# Design review: a minibinder for a Flavobacterium sensor histidine kinase

The target is a sensor histidine kinase from Flavobacterium.

Target sequence: MSHELVPPLLVKFGLQFALRDLCENNTNSIIQFEFYSTLEKNQRYNAEFETKIFFIVSELLNNVMKHSKASKSKLLLEEIDGKLHITIEDNGIGFNLKNISISNGFGITQIRARIKNMKGDLKIKSKIGQGTIIYIKIDDCK

Starting binder sequence: QLPEDFELDHAEFMHAMARFAQEEPDDEDTTDLLMAMMQLLNAPPGKISRRQIMAQLEAFRLSKGGESETVNRKVARMAEIFAEVAQ

A model of the two together, with the target as the first chain:
């Protein structure tokens, strides 16, 4: 169906499996996506939460593919003190935060709003020539 | 491990970076430090040693002139976090 349908693998196997699969499927001869998780192997959240996180991360990885010119990107999931932490980094060209709105700002603004609705926070660190790191913390994980 | 002899895999390293980023103000020096440390993730998968971490931190500190109290505090704090994560 459309891009907004919940992936069958997410429903059946959960967030960790779906994100690992996403990283593997986006990896090609130009860029490698690596997936790491410190969550318990069978850790699950409710379906709505897992769906929201999956699509947020999917959009962020798509931004890496389209804009970063990176050869590597790494995704880390961890749960610390009952909160979900998501780290995405790439070794691409980076950007000046003052110019973030030129190509990524619109999408980042929407993603930040979605994360805020989950009682979370998003931080972006980037410098031209040095890549990008995105840190997400979700307080209301279920 | 003893403070002088530890190694982190990439996940542990990213964890320490994320922890530092969450603790620190969203300012240019924090961004610059995190970007400098990311260089250690460009190597093939494997362990990142204390020696590599401390060398990169010192190089960053010197790139900022070496006398900034604010930068020196951030460098010291990040070194502490790496040591804590390694335990």
């Amino acid at each position: 169906m459309s891009h907004e349908l919940v992936p069958p693998l997410l429903v059946k196997f959960g967030l960790q499996f779906a994100l690992r699969d996403l990283c593997e499927n986006n990896t090609n001869s130009i860029i490698q996506f690596e997936f790491y998780s410190t969550l318990e192997k069978n850790q699950r959240y409710n379906a709505e939460f897992e769906t929201k996180i999956f699509f947020i991360v999917s959009e962020l990885l798509n931004n890496v593919m389209k804009h970063s010119k990176a050869s590597k990107s790494k995704l880390l999931l961890e749960e610390i003190d009952g909160k979900l932490h998501i780290t995405i980094e790439d070794n691409g060209i980076g950007f000046n935060l003052k110019n973030i709105s030129i190509s990524n700002g619109f999408g980042i603004t929407q993603i930040r709003a979605r994360i805020k609705n989950m009682k979370g926070d998003l931080k972006i660190k980037s410098k031209i020539g040095q890549g990008t790191i995105i840190y997400i913390k979700i307080d209301d994980c279920k | 491990q003893l403070p002088e002899d530890f190694e982190l895999d990439h996940a542990e390293f990213m964890h320490a970076m994320a922890r530092f980023a969450q603790e620190e103000p969203d300012d240019e020096d924090t961004t610059d430090l995190l970007m400098a440390m990311m260089q250690l993730l460009n190597a093939p998968p494997g362990k990142i040693s204390r020696r590599q971490i401390m060398a990169q931190l010192e190089a960053f500190r010197l790139s900022k002139g070496g006398e900034s109290e604010t930068v020196n505090r951030k460098v010291a704090r990040m070194a502490e976090i790496f040591a804590e994560v390694a335990q």

Every structure and every change in binding described here is a computed prediction, not a measurement.

## Helix 1 and the end of helix 2

With H10N/A43Q, the binder's predicted association with the target seems to deteriorate. In the starting design, H10 on helix 1 only grazes target Y36 and K74, while A43, in the loop after helix 2, skims target K72. The variant has no reliable bound structure, and neither swap can be singled out. The starting design remains the incumbent.

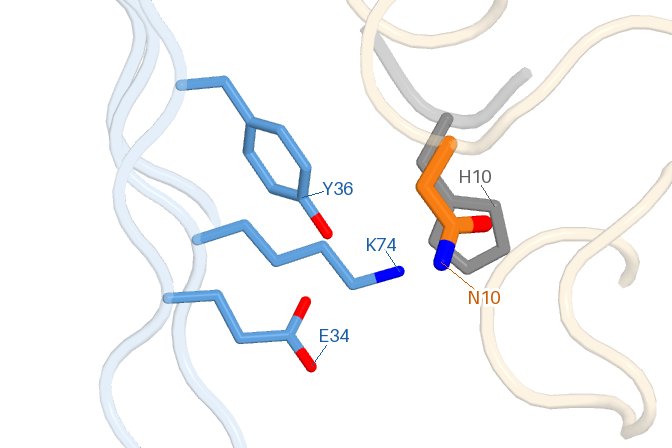
H10N beside target E34, Y36 and K74, with the old side chain gray, the new one orange and target residues blue. In every panel, a dashed line is a polar contact in that particular model; the text follows the consensus of the predictions, so the two can differ.

Q22K is predicted to weaken binding. Binder Q22, on helix 1, makes a backbone hydrogen bond to target K123. Lysine would bring a positive charge close to that target lysine, so repulsion is plausible, but the variant's placement is too uncertain to show it.

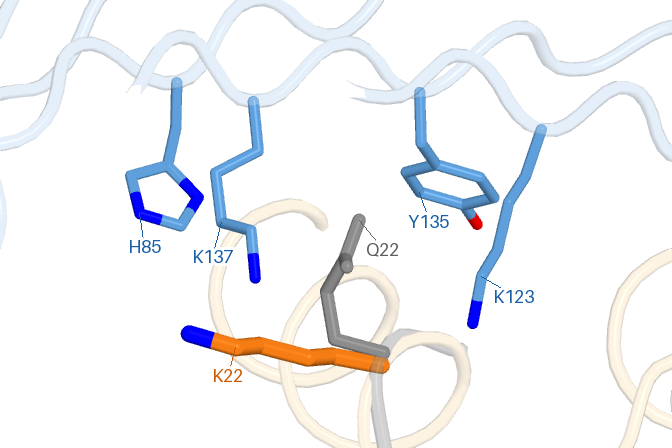
Q22K laid onto the incumbent's pose, with target H85, K123, Y135 and K137.

The L41G variant, modelled in complex with the target, is seemingly a weaker binder. L41 on helix 2 rests against target K74 and E89. Glycine removes that side chain and may loosen the helix as well, though no dependable pose emerges to check either idea.

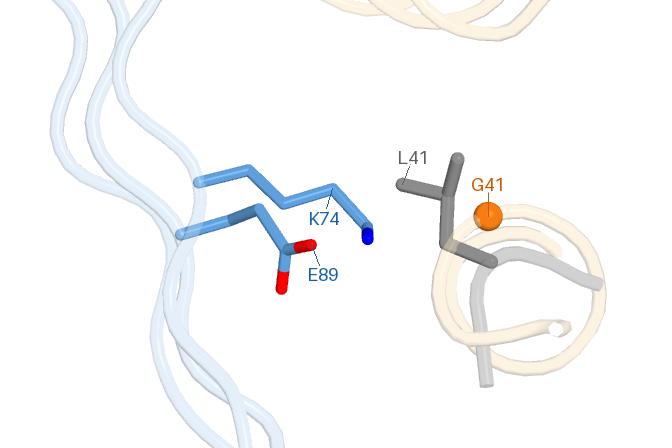
L41G laid onto the incumbent's pose, with target K74 and E89.

If L41A is tested, it is expected to come out behind the incumbent. This variant also fails to settle on the target. Alanine suits a helix, so the likelier cause shared with glycine is the loss of leucine's reach to the carbon stems of target K74 and E89.

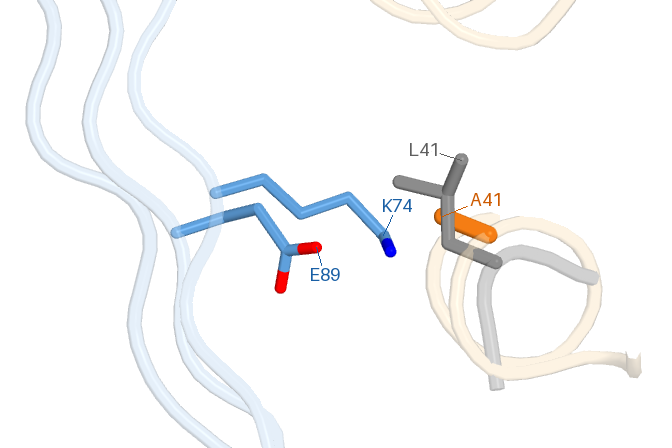
L41A overlaid on the incumbent's pose, beside target K74 and E89.

Modelling suggests that, with N42E, the binder loses affinity for the target. N42, at the end of helix 2, has only marginal contact with target K72 and N91. An acid might seem a good partner for that lysine, but the variant yields no trustworthy structure, and the contacts leave the loss unexplained.

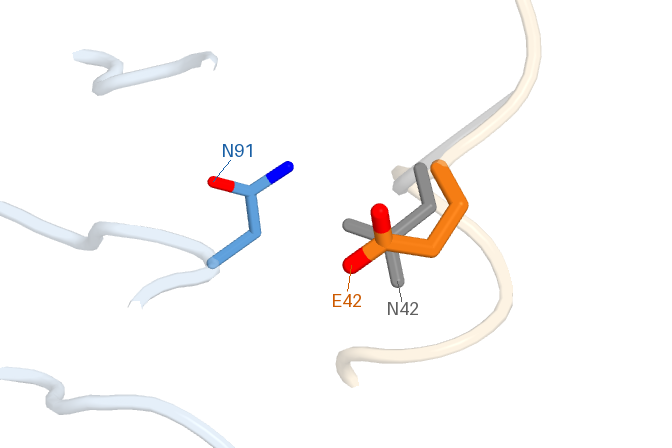
N42E laid onto the incumbent's pose, near target N91.

With N42Q, the modelled association appears to deteriorate. Glutamine keeps the amide that lies near target K72 and N91 and adds a methylene, yet its contacts cannot be assigned. Both longer replacements fare worse, which hints that length matters here apart from charge.

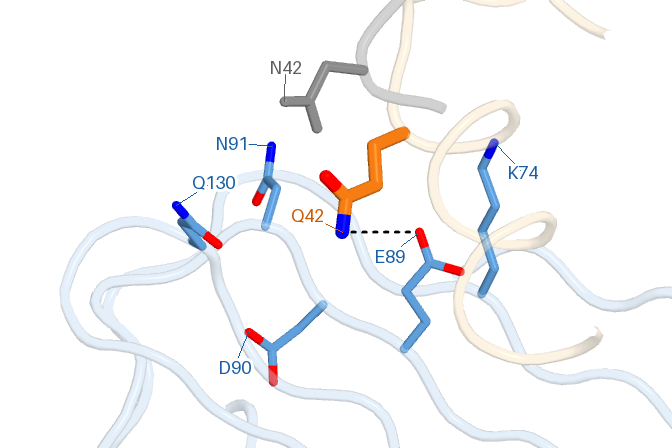
N42Q with target K74, E89, D90, N91 and Q130.

## Helix 2 and its flanking loops

M38L weakens predicted binding. Binder M38, on helix 2, lies against target E89 and I133. Branched leucine may fit this partly polar site less well than a long, flexible chain does, an inference made without a firm pose for the variant.

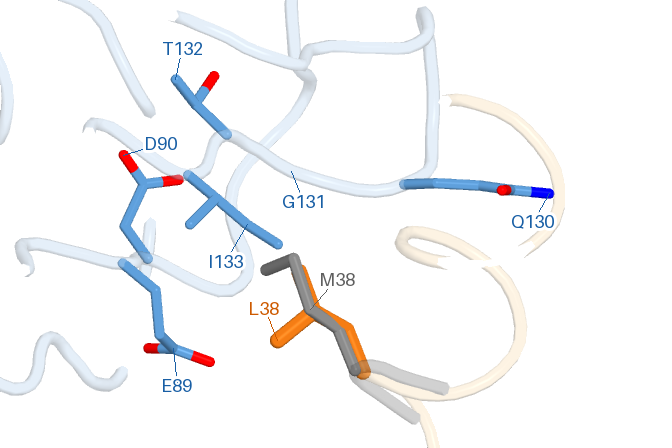
M38L among target E89, D90, Q130, G131, T132 and I133.

Modelled with the target, the T31I/A43L variant looks like a weaker binder. T31 on helix 2 brushes target K125 and S126, and binder A43 is similarly peripheral to target K72. Larger hydrophobic groups may gain little beside these polar residues, but the binding mode is unresolved and the swaps cannot be separated.

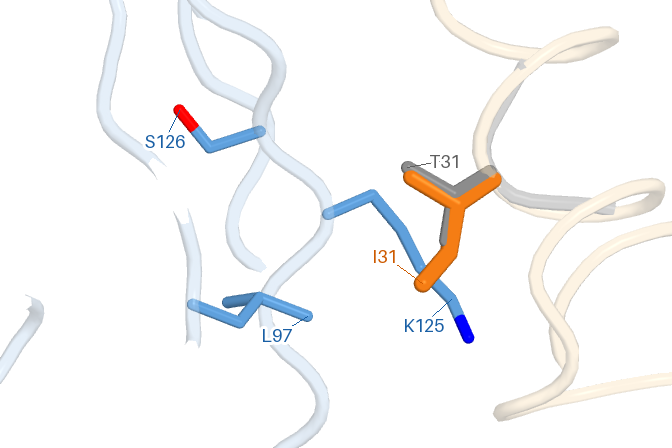
T31I laid onto the incumbent's pose, with target L97, K125 and S126.

If D26Y/N42I is tested, the prediction is that it trails the incumbent. D26, in the loop before helix 2, forms a salt bridge with target K125, which tyrosine cannot replace. No convincing complex emerges, and since the other swaps at binder N42 also lose ground, the bridge cannot take all the blame.

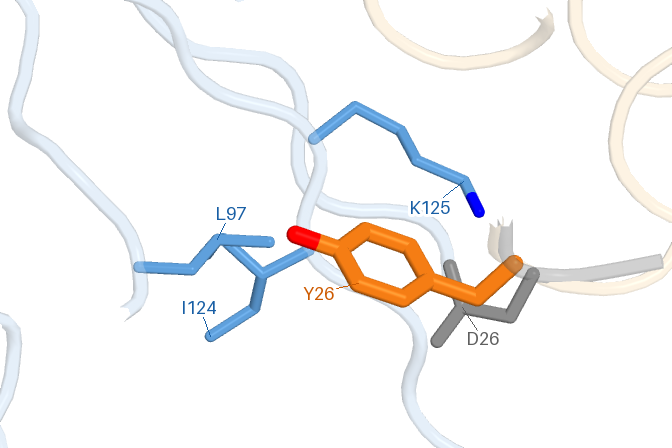
D26Y overlaid on the incumbent's pose, with target L97, I124 and K125.

Modelling suggests that, with P25E, the binder gains affinity. Neither proline nor glutamate at this loop position keeps steady contact with the target. Elsewhere, binder H10 now leans on target Y36, binder M38 reaches target G131, and binder L41 adds a backbone hydrogen bond to target K74, while the one from binder Q22 to target K123 disappears.

Removing proline may let the helices settle differently, or the acid may suit a lysine-rich surface; the contacts do not decide. P25E is carried forward as the new incumbent.

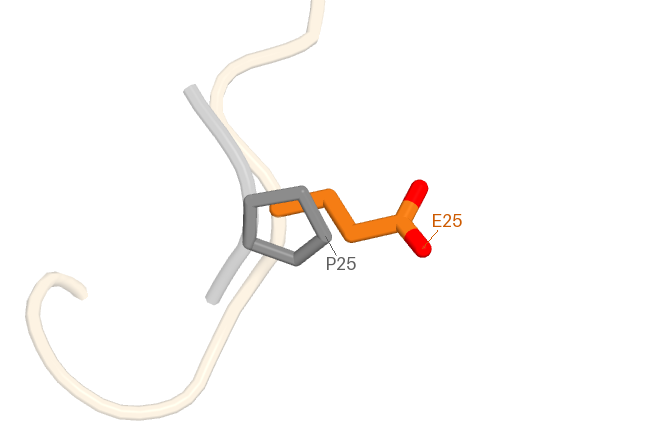
P25E, with no target residue close enough to be drawn.

## The target-facing sides of both helices

With A18R, the predicted association seems to deteriorate sharply. Binder A18, on helix 1, sits against target Y135. Arginine is much larger and carries a charge, and these surroundings may not accommodate it, but without a credible pose the cause stays open. The incumbent is unchanged.

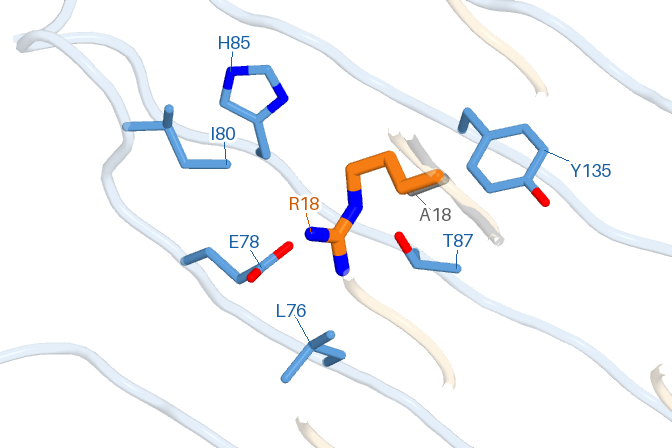
A18R laid onto the incumbent's pose, with target L76, E78, I80, H85, T87 and Y135.

M38K greatly improves predicted binding. Like the methionine before it, the lysine on helix 2 lies along target E89, G131 and I133. It adds a salt bridge with target E89 and hydrogen bonds to the backbone of target D90 and Q130. Binder T31 also comes to rest on target K125.

Lysine's unbranched stem probably does the packing that methionine did, while its charged tip satisfies the surrounding oxygens. The incumbent becomes P25E/M38K.

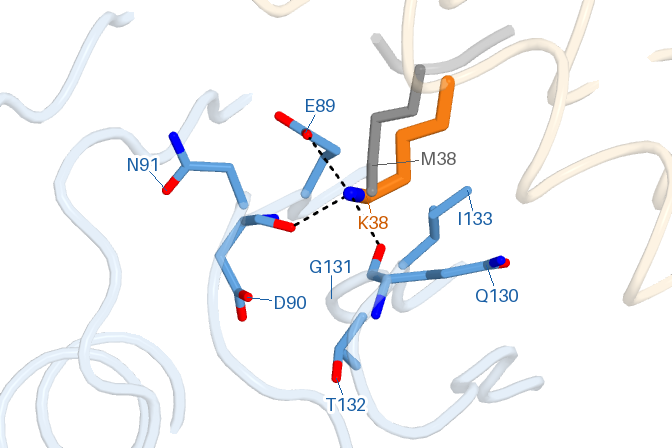
M38K among target E89, D90, Q130, G131 and I133.

The H10E/K38Q variant, modelled on the target, is seemingly a far weaker binder. At binder position 10, packing against target Y36 gives way to a hydrogen bond with it, plus packing and a salt bridge with target K74, although the new acid lies near target E34. Binder Q38 keeps target I133 and the backbone of target D90, but loses target E89, G131 and Q130.

Losing the bridge to target E89 is a likely cause, but repulsion from target E34 may contribute, and neither swap is tried alone. Both are dropped.

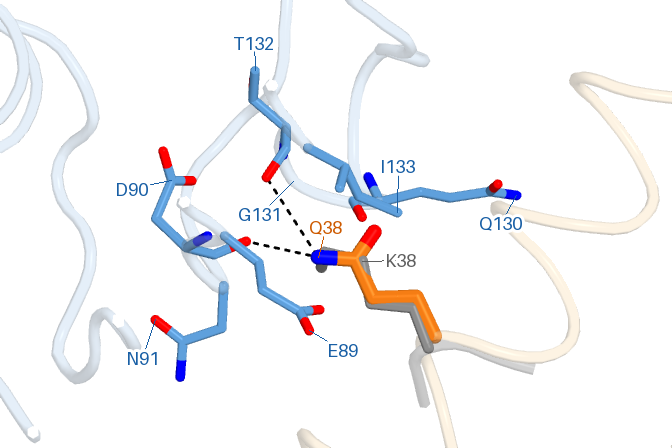
K38Q among target E89, D90, Q130, G131 and I133.

## The loop after helix 2

If A43E is tested, it is expected to come out level with the incumbent. Glutamate, like alanine, hardly reaches target K72 and forms no salt bridge with it. Opposite charges seem to gain little from loose proximity at this edge, and the swap is not kept.

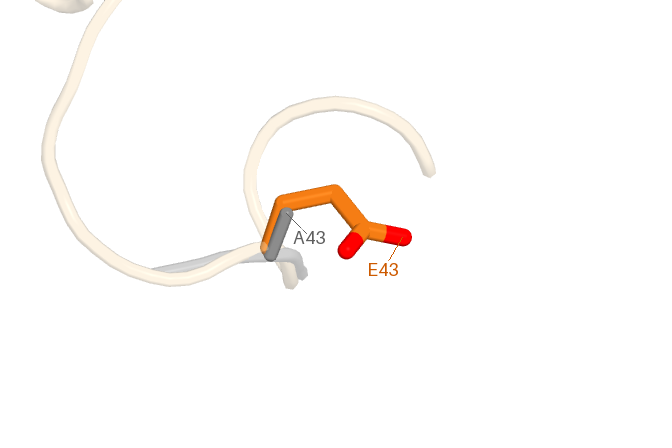
A43E, with no target residue near enough to be drawn.

## Around target Y135 and I133

Modelling suggests that, with A18R/Q22W, the binder gains affinity. Binder R18 keeps alanine's contact with target Y135 and extends to target E78 and H85, forming a salt bridge with the former and a hydrogen bond with the latter. Where binder Q22 only skirted target H85, K123 and K137, tryptophan spreads across target D121, K123, Y135 and K137. Binder H15 loses its contact with target I80.

A18R alone fared far worse, but in a design that still had M38. The tryptophan, the lysine at position 38, or both may steady a pose in which arginine finds its partners. Q22W is never tried alone, so the credit belongs to the pair, and both swaps join the incumbent.

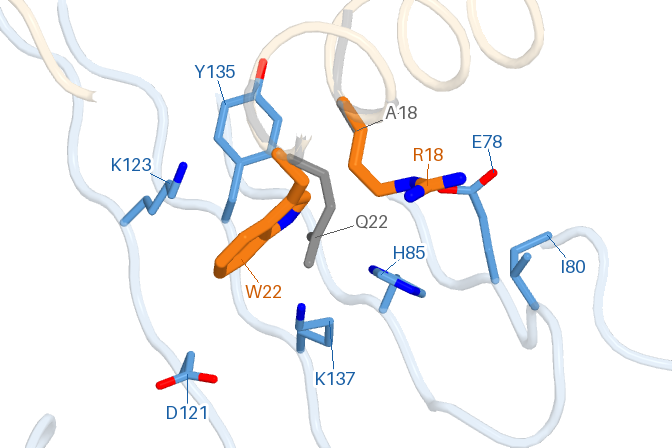
A18R/Q22W with target E78, I80, H85, D121, K123, Y135 and K137.

With L34M, the computed association seems to hold. On helix 2, methionine keeps leucine's contact with target K125 and also reaches target Y135. Binder W22 picks up target L122, while binder T31 slips off target K125. These shifts may cancel, and the incumbent keeps L34.

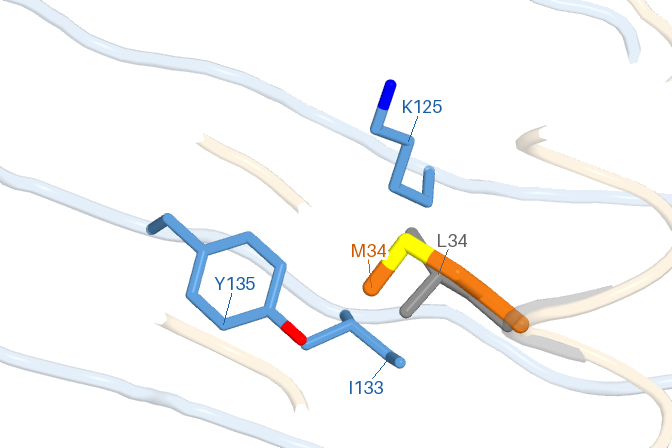
L34M with target K125, I133 and Y135.

M35Q/L41A is predicted to weaken binding severely. Binder M35, on helix 2, spans target K125, S126, K127, Q130 and I133. Binder L41 lies against target K74 and E89 and makes a backbone hydrogen bond to that lysine. The variant cannot be placed with any certainty, perhaps because the helix loses hydrophobic support at both sites. L41A already hurt on its own, so the share due to M35Q is unknown. Neither is kept.

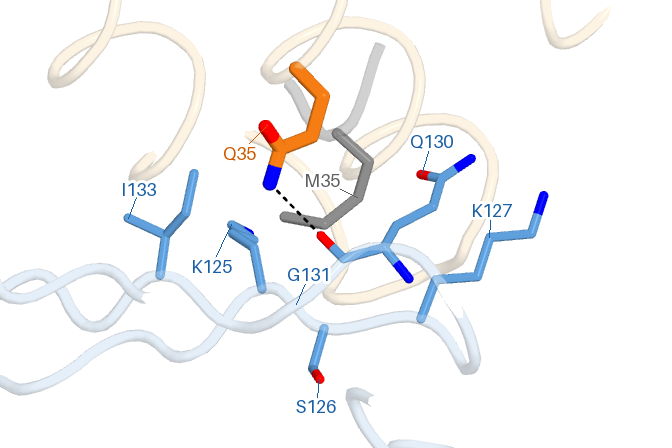
M35Q with target K125, S126, K127, Q130, G131 and I133.

## The whole interface

The best design is A18R/Q22W/P25E/M38K. It is predicted to bind far better than the start, and its interface is modelled with confidence.

Final binder sequence: QLPEDFELDHAEFMHAMRRFAWEEEDDEDTTDLLMAMKQLLNAPPGKISRRQIMAQLEAFRLSKGGESETVNRKVARMAEIFAEVAQ

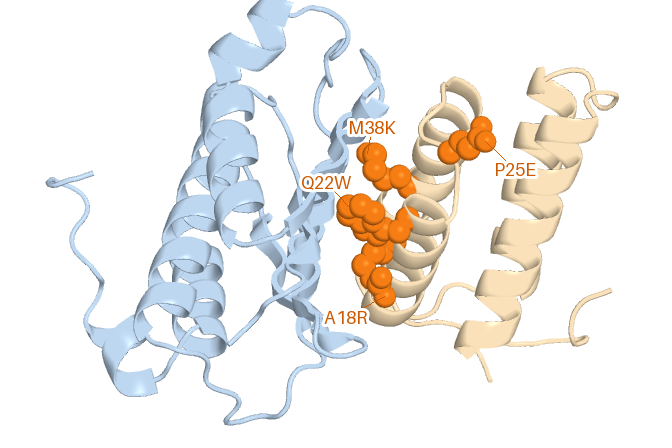
The whole final complex, with the target pale blue, the binder pale orange and the side chains that differ from the start as orange spheres.

Against this face of charged strands, the predictions favor side chains that pack along their length and end at a specific polar partner. The clearest case is lysine at binder position 38, which meets target E89 and the nearby backbone; leucine there falls behind even methionine. On helix 1 they favor R18 and W22 together, with the arginine directed at target E78 and H85 and the broad aromatic ring beside target Y135. In the following loop they prefer glutamate to proline at position 25, apparently for indirect reasons.

The predictions also favor keeping the binder's hydrophobic L41 against target K74 and E89, and its short amide N42. Binder M14 on target K74, L76 and T87, binder H15 on target E78, and binder M35 on the stretch from target K125 to I133 persist in the final interface. So do the salt bridges from binder D26 and D32 to target K125 and K127, though no variant isolates any of these persistent contacts.

The models argue against shrinking binder position 41, lengthening 42, placing lysine at 22, or introducing R18 without the accompanying swaps. They offer no gain for methionine at 34 or glutamate at 43.